Q: A tryptophan sits on a helix at this site, among loops rich in aspartate. What protein is this, and what is the binder?

A: The target is a DUF4873 domain-containing protein from Streptomycetaceae, possibly just one domain of it, and the binder is a helical minibinder of 83 residues. All structures and binding effects here are computed, so however believable, they are not measurements.

Q: These are the two sequences.

Target: MSATPRAPYDGPAVVLVGGQEIPVHARLMVTMCTRLGEEWGGEVTPEQDVDLNWLLHANDSASVRTDRGEAAILPQPDAVIDSEHQRIPVKGSGLPPF

Starting binder: QRALIRRRRRLILRVIYDFVQDNIDLVLRLLLGGGGEAADAYREIRRRFRRRLRENGFSEDDFDFYFRPLMNFIPHWFRFYYQ

This is the structural model for those sequences.
């Protein structure tokens, strides 16, 4: 395994949810390194007038895609989201897509 | 129009979150229990959630529509906090 820390991602991405591709700004980072790998997460903010928080909670699964990869995400269940400024905290699964 | 829909969505997600927090033992029984225990938990969750929706001003016609999000939420909630 690489010993070099993974740099945070701050840039454009796409959330795939409910059969839709939603352009977002993503801020993703490694939150913890364990024996099982890297835990990662961050925030996504839709670039369209779409209720992304609802879409993430109302559907079985979602993923985030960057120019470096794609991975599953879960929205934070207890997040309080401003409907006009949706900064949605998420947790990733599997290999970080950054 | 969109504002009203989004407000209702925020309300139901709050109701769902609070419901799970208020019934953690029952939710864990659903997820981790044996077959009969989990089936009993499912029936009680369904009963309590129907009541909780009525208490928060949702009609009986909305029950099945909001029960699906609850059932999606429960495993996501567990994975988010316990994995």
């Amino acid at each position: 395994m690489s010993a070099t820390p993974r740099a945070p991602y701050d840039g454009p991405a796409v959330v795939l949810v409910g059969g839709q591709e939603i352009p977002v700004h993503a801020r993703l980072m490694v939150t913890m390194c364990t024996r099982l790998g890297e835990e990662w997460g961050g925030e996504v903010t839709p670039e369209q007038d779409v209720d992304l928080n609802w879409l993430l909670h109302a559907n079985d699964s979602a993923s985030v895609r960057t120019d470096r990869g794609e991975a599953a995400i879960l929205p934070q269940p207890d997040a309080v989201i401003d409907s006009e400024h949706q900064r949605i905290p998420v947790k990733g699964s599997g290999l970080p897509p950054f | 129009q969109r504002a009203l829909i989004r407000r209702r969505r925020r309300l139901i997600l709050r109701v769902i979150y609070d419901f799970v927090q208020d019934n953690i033992d029952l939710v864990l029984r659903l997820l981790l229990g044996g077959g009969g225990e989990a089936a009993d938990a499912y029936r009680e969750i369904r009963r309590r959630f129907r009541r909780r929706l009525r208490e928060n001003g949702f009609s009986e016609d909305d029950f099945d529509f909001y029960f699906r999000p609850l059932m999606n939420f429960i495993p996501h909630w567990f994975r988010f906090y316990y994995q």

How do they meet?

A: On the binder's first helix, R2 and R6 pair with target D49, and R9 with target D51. Binder R9, I12, L13 and P69 surround that tryptophan, W54, while the end of the binder's third helix lies along target L74 to D78. Each mutant is made from, and compared with, the best design so far, called the template.

Q: True or false: the R2K mutant is predicted to bind less tightly than the template.

A: False; predicted binding is roughly equal. Lysine keeps the positive charge and the salt bridge to target D49, so either basic residue seems to serve. The template keeps R2.

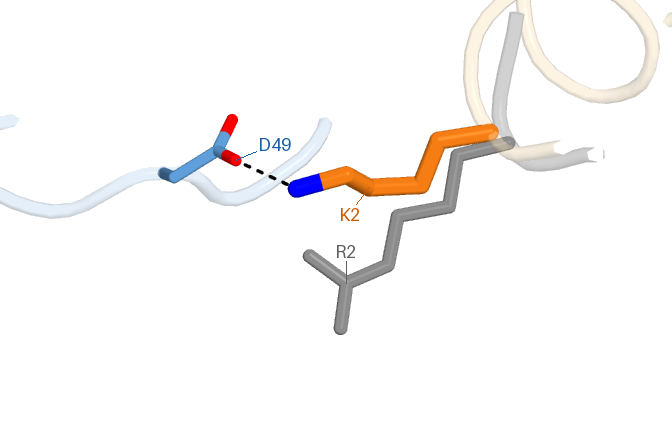
R2K beside target D49, with the old side chain in gray, the new one in orange and target residues in blue. In every panel, a dashed line is a polar contact in that particular model; the description keeps to bonds found in a majority of the models.

Q: Tell me what R2N+L13I+Q83Y does to predicted affinity.

A: Lowers it sharply, and no reliable pose emerges. Binder R2 loses the charge that pairs with target D49, and L13, which lies against target W54 and H57, becomes beta-branched. Binder Q83 has no lasting contact to lose. The blame cannot be divided.

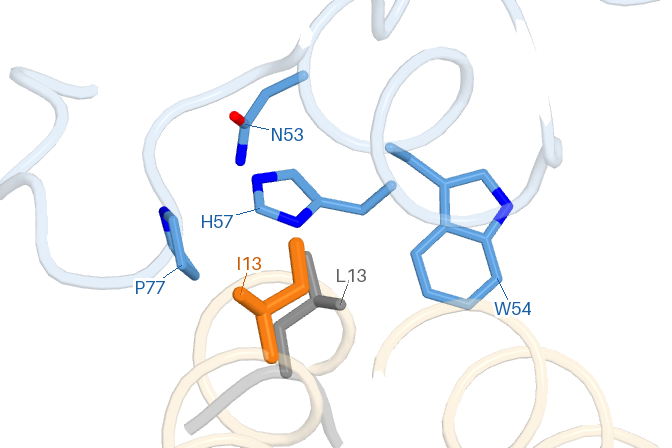
L13I with target N53, W54, H57 and P77.

Q: What's the computed effect of F65E+N72S+F80Y on binding?

A: Positive, and this mutant becomes the template. Binder S72 hydrogen-bonds to target D60, where asparagine only rests against it. Y80 keeps phenylalanine's contacts with target P75, Q76, P77 and K91, including the backbone hydrogen bond to K91, and adds L74. Binder position 65 stays off the target. Any of these changes could contribute.

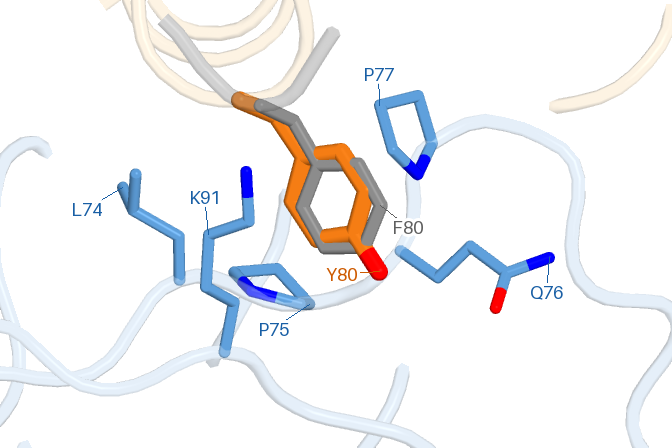
F80Y with target L74, P75, Q76, P77 and K91.

Q: Predict the consequence of Y66K+F73K+R79S for target engagement.

A: Probably much weaker engagement, with a shifted pose. Binder K66 still touches target W54, but K73 trades phenylalanine's contact with target P77 for backbone hydrogen bonds to H57 and N59, and S79 lets go of target L74. Binder P69 also leaves W54, and the hydrogen bonds to target D60 disappear. The new polar contacts apparently cannot compensate.

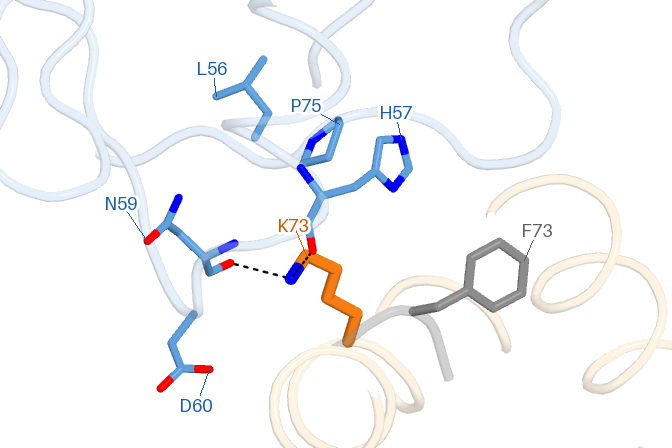
F73K with target H57, N59, D60 and P75, the old binder laid onto the new pose.

Q: Pick the right word for the predicted binding of R10H+Y17H: stronger or weaker?

A: Weaker. Binder R10 only grazes target I81 and S83, and histidine grazes I81 alone. At binder position 17, histidine meets target P77 and D78 just as tyrosine does. The contacts leave this loss largely unexplained.

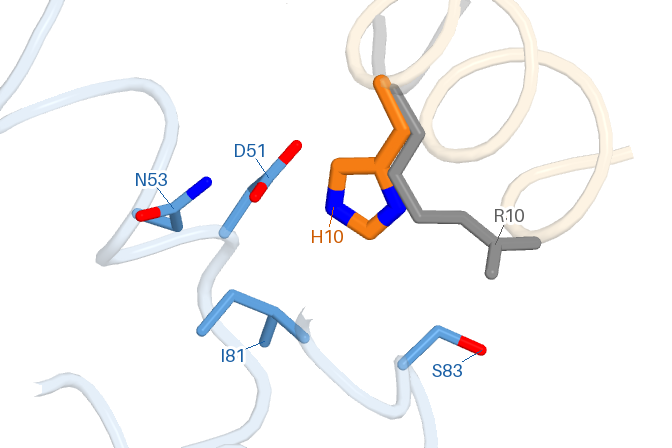
R10H with target D51, N53, I81 and S83.

Q: True or false: I12T+L13I is expected to bind less tightly than the template.

A: True, far less tightly, with no dependable pose. Both binder positions cover target W54, and L13 also meets H57. Threonine is smaller and more polar, and isoleucine has a different shape from leucine, so the fit around the indole ring may suffer.

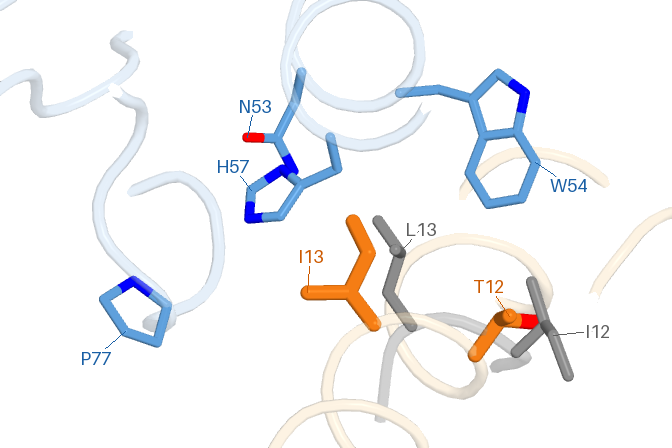
I12T and L13I with target N53, W54, H57 and P77.

Q: Tell me what Y66G+S72N does to modelled affinity.

A: Lowers it greatly. Glycine leaves binder position 66 barely reaching target W54. Binder N72 hydrogen-bonds to the backbone of target H57 and A58 instead of to D60, and binder H76 loses D60 too. Since the starting design accommodates N72, glycine is the likelier cause, perhaps by loosening the helix.

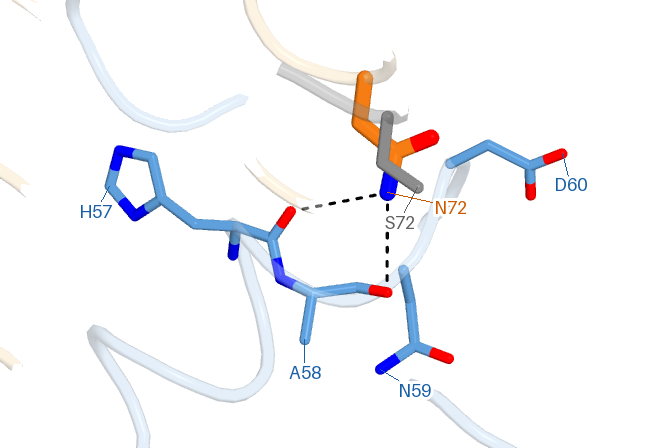
S72N with target H57, A58, N59 and D60.

Q: What's the predicted effect of R6K+R10P+F73W on binding?

A: Negative, strongly so, and the pose becomes uncertain. Binder R6 holds target D49 by a salt bridge and a backbone hydrogen bond, which lysine may not reproduce. Proline at position 10 could disrupt the first helix, and tryptophan at 73 could crowd target P77. None is tested alone.

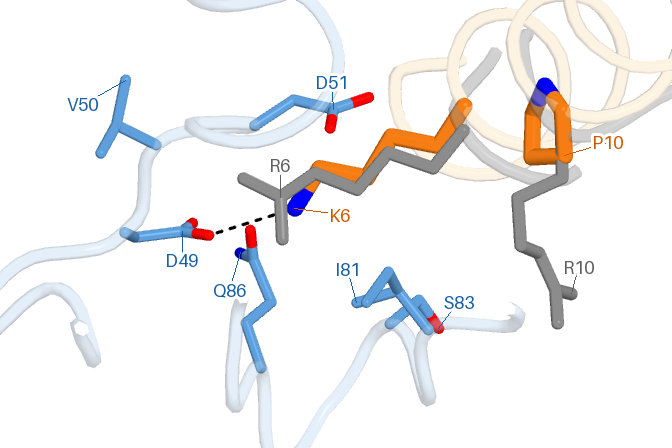
R6K and R10P with target D49, D51, I81 and S83.

Q: Predict what Y80L means for target engagement.

A: Probably far weaker engagement; no convincing pose remains. Binder Y80 spreads across target L74 to P77 and K91. Leucine is hydrophobic too, so this single change suggests that the patch needs a broad, flat ring.

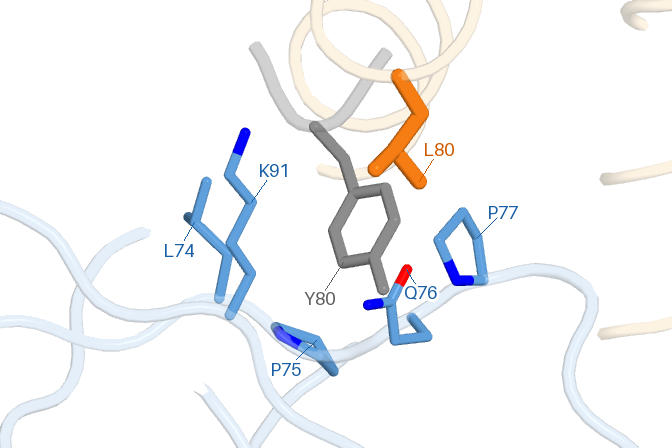
Y80L with target L74, P75, Q76, P77 and K91.

Q: Stronger or weaker: which fits the predicted binding of R9K?

A: Weaker, by a wide margin. Lysine still lies against target W54 but loses the salt bridge to D51. Charge alone seems insufficient here; arginine's longer reach and flat guanidinium group probably let it engage both at once.

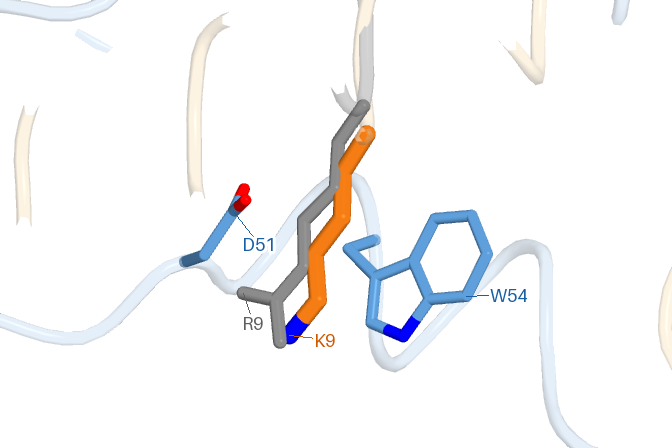
R9K with target D51 and W54.

Q: True or false: P69V is predicted to bind less tightly than the template.

A: False; it is predicted to bind more tightly and becomes the template. Valine keeps proline's contact with target W54 and adds A58. It probably fills this nonpolar spot better, and it restores a backbone NH to the binder's helix.

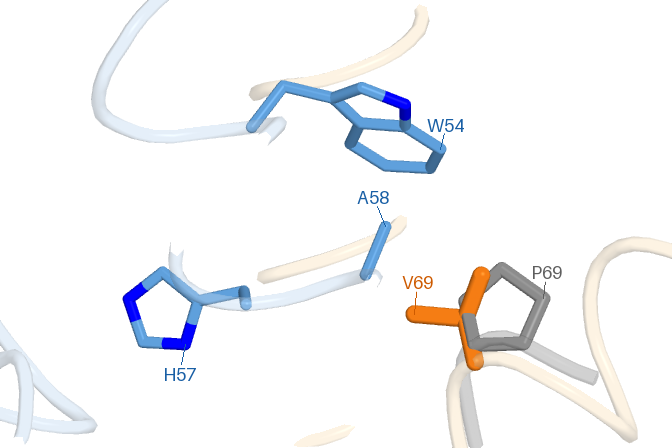
P69V with target W54, H57 and A58.

Q: Tell me what R10Y+Y80R does to computed affinity.

A: Lowers it steeply, leaving no trustworthy pose. Binder R10 has only glancing contacts, whereas Y80 covers the patch around target P77 and by now also hydrogen-bonds to target Q76. Losing the ring and putting a positive charge near target K91 is the likelier cause, in line with Y80L.

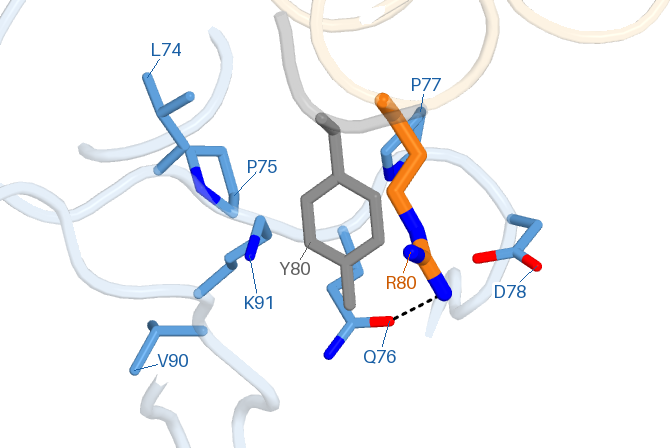
Y80R with target L74, P75, Q76, P77 and K91.

Q: A verdict on the modelled effect of R6H+F73T on binding?

A: Negative, and heavily. Binder H6 still touches target D51 but gives up the salt bridge to D49. Threonine at 73 hardly reaches target H57 and misses P77, both of which phenylalanine covers. Binder Y17 gains a hydrogen bond to H57, apparently too little to make up for this.

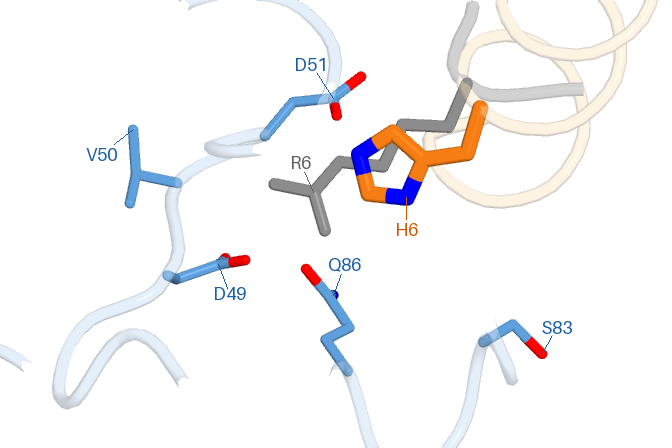
R6H with target D49, D51 and S83.

Q: Predict how Y42R+H76P affects target engagement.

A: Probably stronger engagement, and both changes enter the template. Binder position 42, on the second helix, stays away from the target. Proline at 76 rests on target D60 but gives up histidine's backbone hydrogen bonds to N59 and D60 and its contact with L74. Binder R79 now bonds to the D60 backbone, S72 moves from D60 to N59, and Y66 leaves target W54. These exchanges do not clearly explain the gain, and neither change can claim it alone.

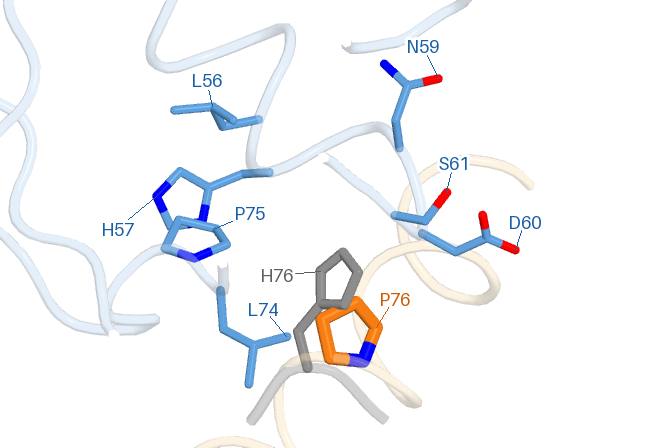
H76P with target N59, D60 and L74.

Q: Pick a word for the expected binding of R6L+R9Q+P76N: stronger or weaker?

A: Much weaker. Binder L6 and Q9 still touch target D51 and W54 respectively, but the salt bridges from these positions to D49 and D51 are gone. Binder N76 leaves target D60 for L74 and the N59 backbone. Removing positive charge opposite an acidic loop is a plausible cause.

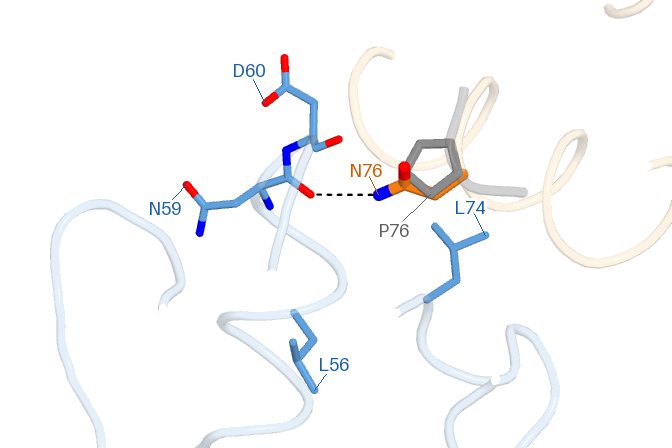
P76N with target N59, D60 and L74.

Q: True or false: R6Y+R79N is predicted to bind less tightly than the template.

A: True, and the drop is large. Binder Y6 offers target D49 a neutral hydrogen bond in place of a salt bridge. The shorter N79 loses the bond to the target's D60 backbone and only brushes L74 and K91. Either loss could matter.

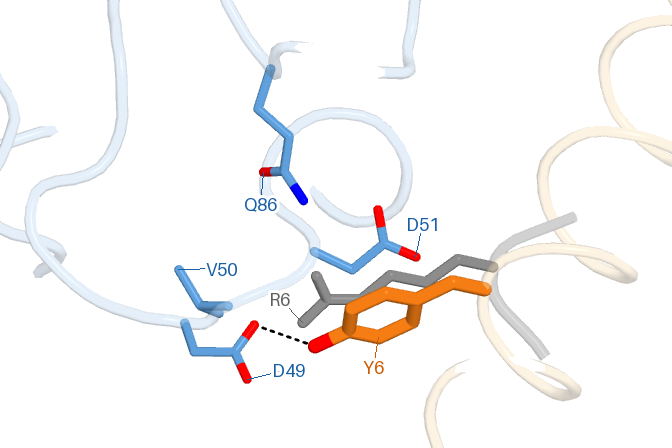
R6Y with target D49, V50, D51 and Q86.

Q: Tell me what R6A+R9H+S72K does to expected affinity.

A: Lowers it a great deal. Binder K72 gains a salt bridge to target D60, but A6 loses the one to D49, and H9 keeps only a hydrogen bond to D51 alongside its W54 contact. Binder Y17 also slips from target P77 and D78 to V80 and I81. A charge pair elsewhere does not seem to replace the arginines.

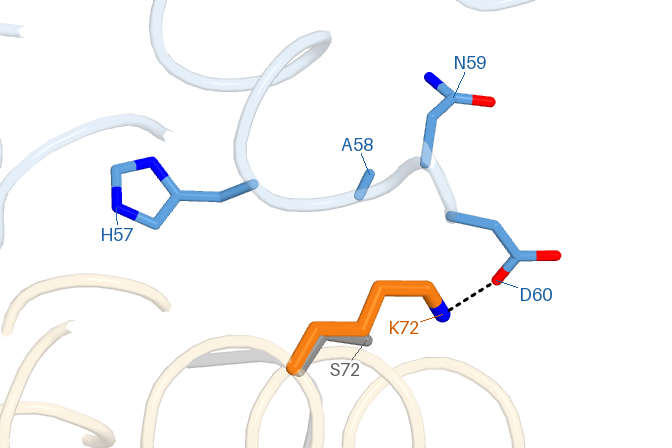
S72K with target H57, A58, N59 and D60, the old binder laid onto the new pose.

Q: What's the predicted effect of I12A+P75R on binding?

A: Negative, and markedly. Alanine at binder position 12 no longer reaches target W54, though binder Y66 regains contact there. Binder position 75 makes no stable contact with either residue. That points to lost packing on the tryptophan, although P75R could act through the helix's shape.

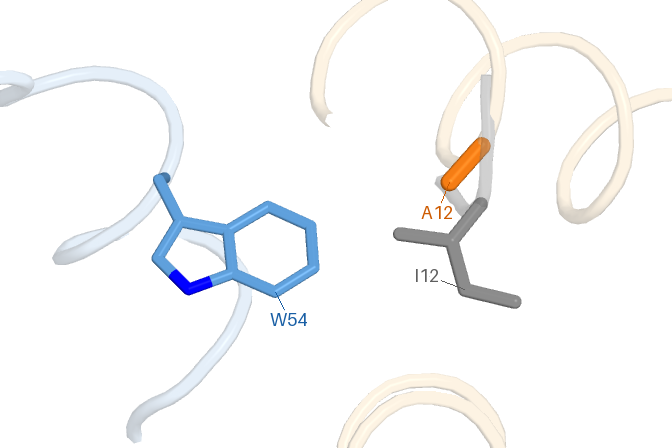
I12A with target W54.

Q: Predict the consequence of D61A+Y66F for target engagement.

A: Probably no real change, so the template stays. Neither binder position holds a steady contact before or after. Elsewhere, binder R6 gains a bond to the target's D49 backbone and R14 meets target I81, while F73 loses target P77; these shifts may offset each other.

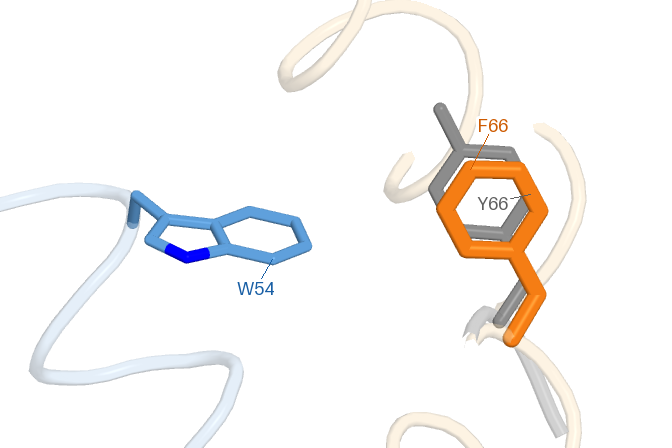
Y66F with target W54.

Q: Which design is best overall?

A: The one carrying Y42R+F65E+P69V+N72S+H76P+F80Y. It is predicted to bind far better than the start, with a confidently modelled interface.

Final binder: QRALIRRRRRLILRVIYDFVQDNIDLVLRLLLGGGGEAADARREIRRRFRRRLRENGFSEDDFDEYFRVLMSFIPPWFRYYYQ

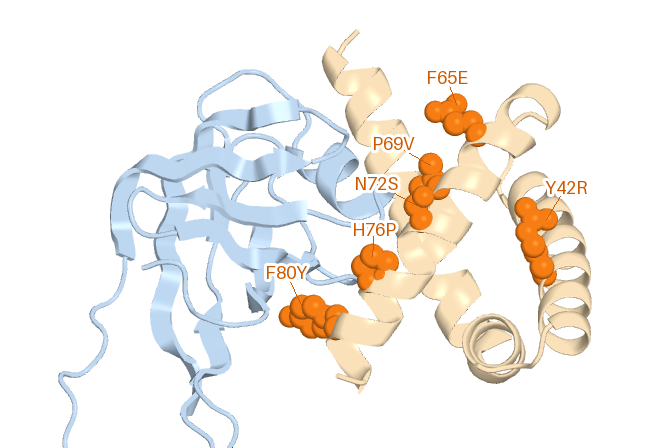
The final complex, with the target pale blue, the binder pale orange and side chains that differ from the start as orange spheres.

Q: What does this target want from a binder?

A: The predictions favor positive charge facing target D49 and D51: arginine at binder position 9, probably arginine at 6, though it is never changed alone, and arginine or lysine at 2. Around target W54 they favor close hydrophobic packing from binder I12, L13 and V69, with the valine also reaching target A58.

Along target L74 to D78 they favor aromatic rings, most clearly at binder position 80, supported by Y17, F73 and the untested W77 and Y81. Binder S72, P76 and R79 suit the target's N59 and D60 loop, though the evidence comes only from combined changes.

They argue against shortening or neutralizing the arginines at binder positions 6 and 9, shrinking side chains beside target W54, removing the ring at binder position 80, and counting on new polar contacts to repay lost packing.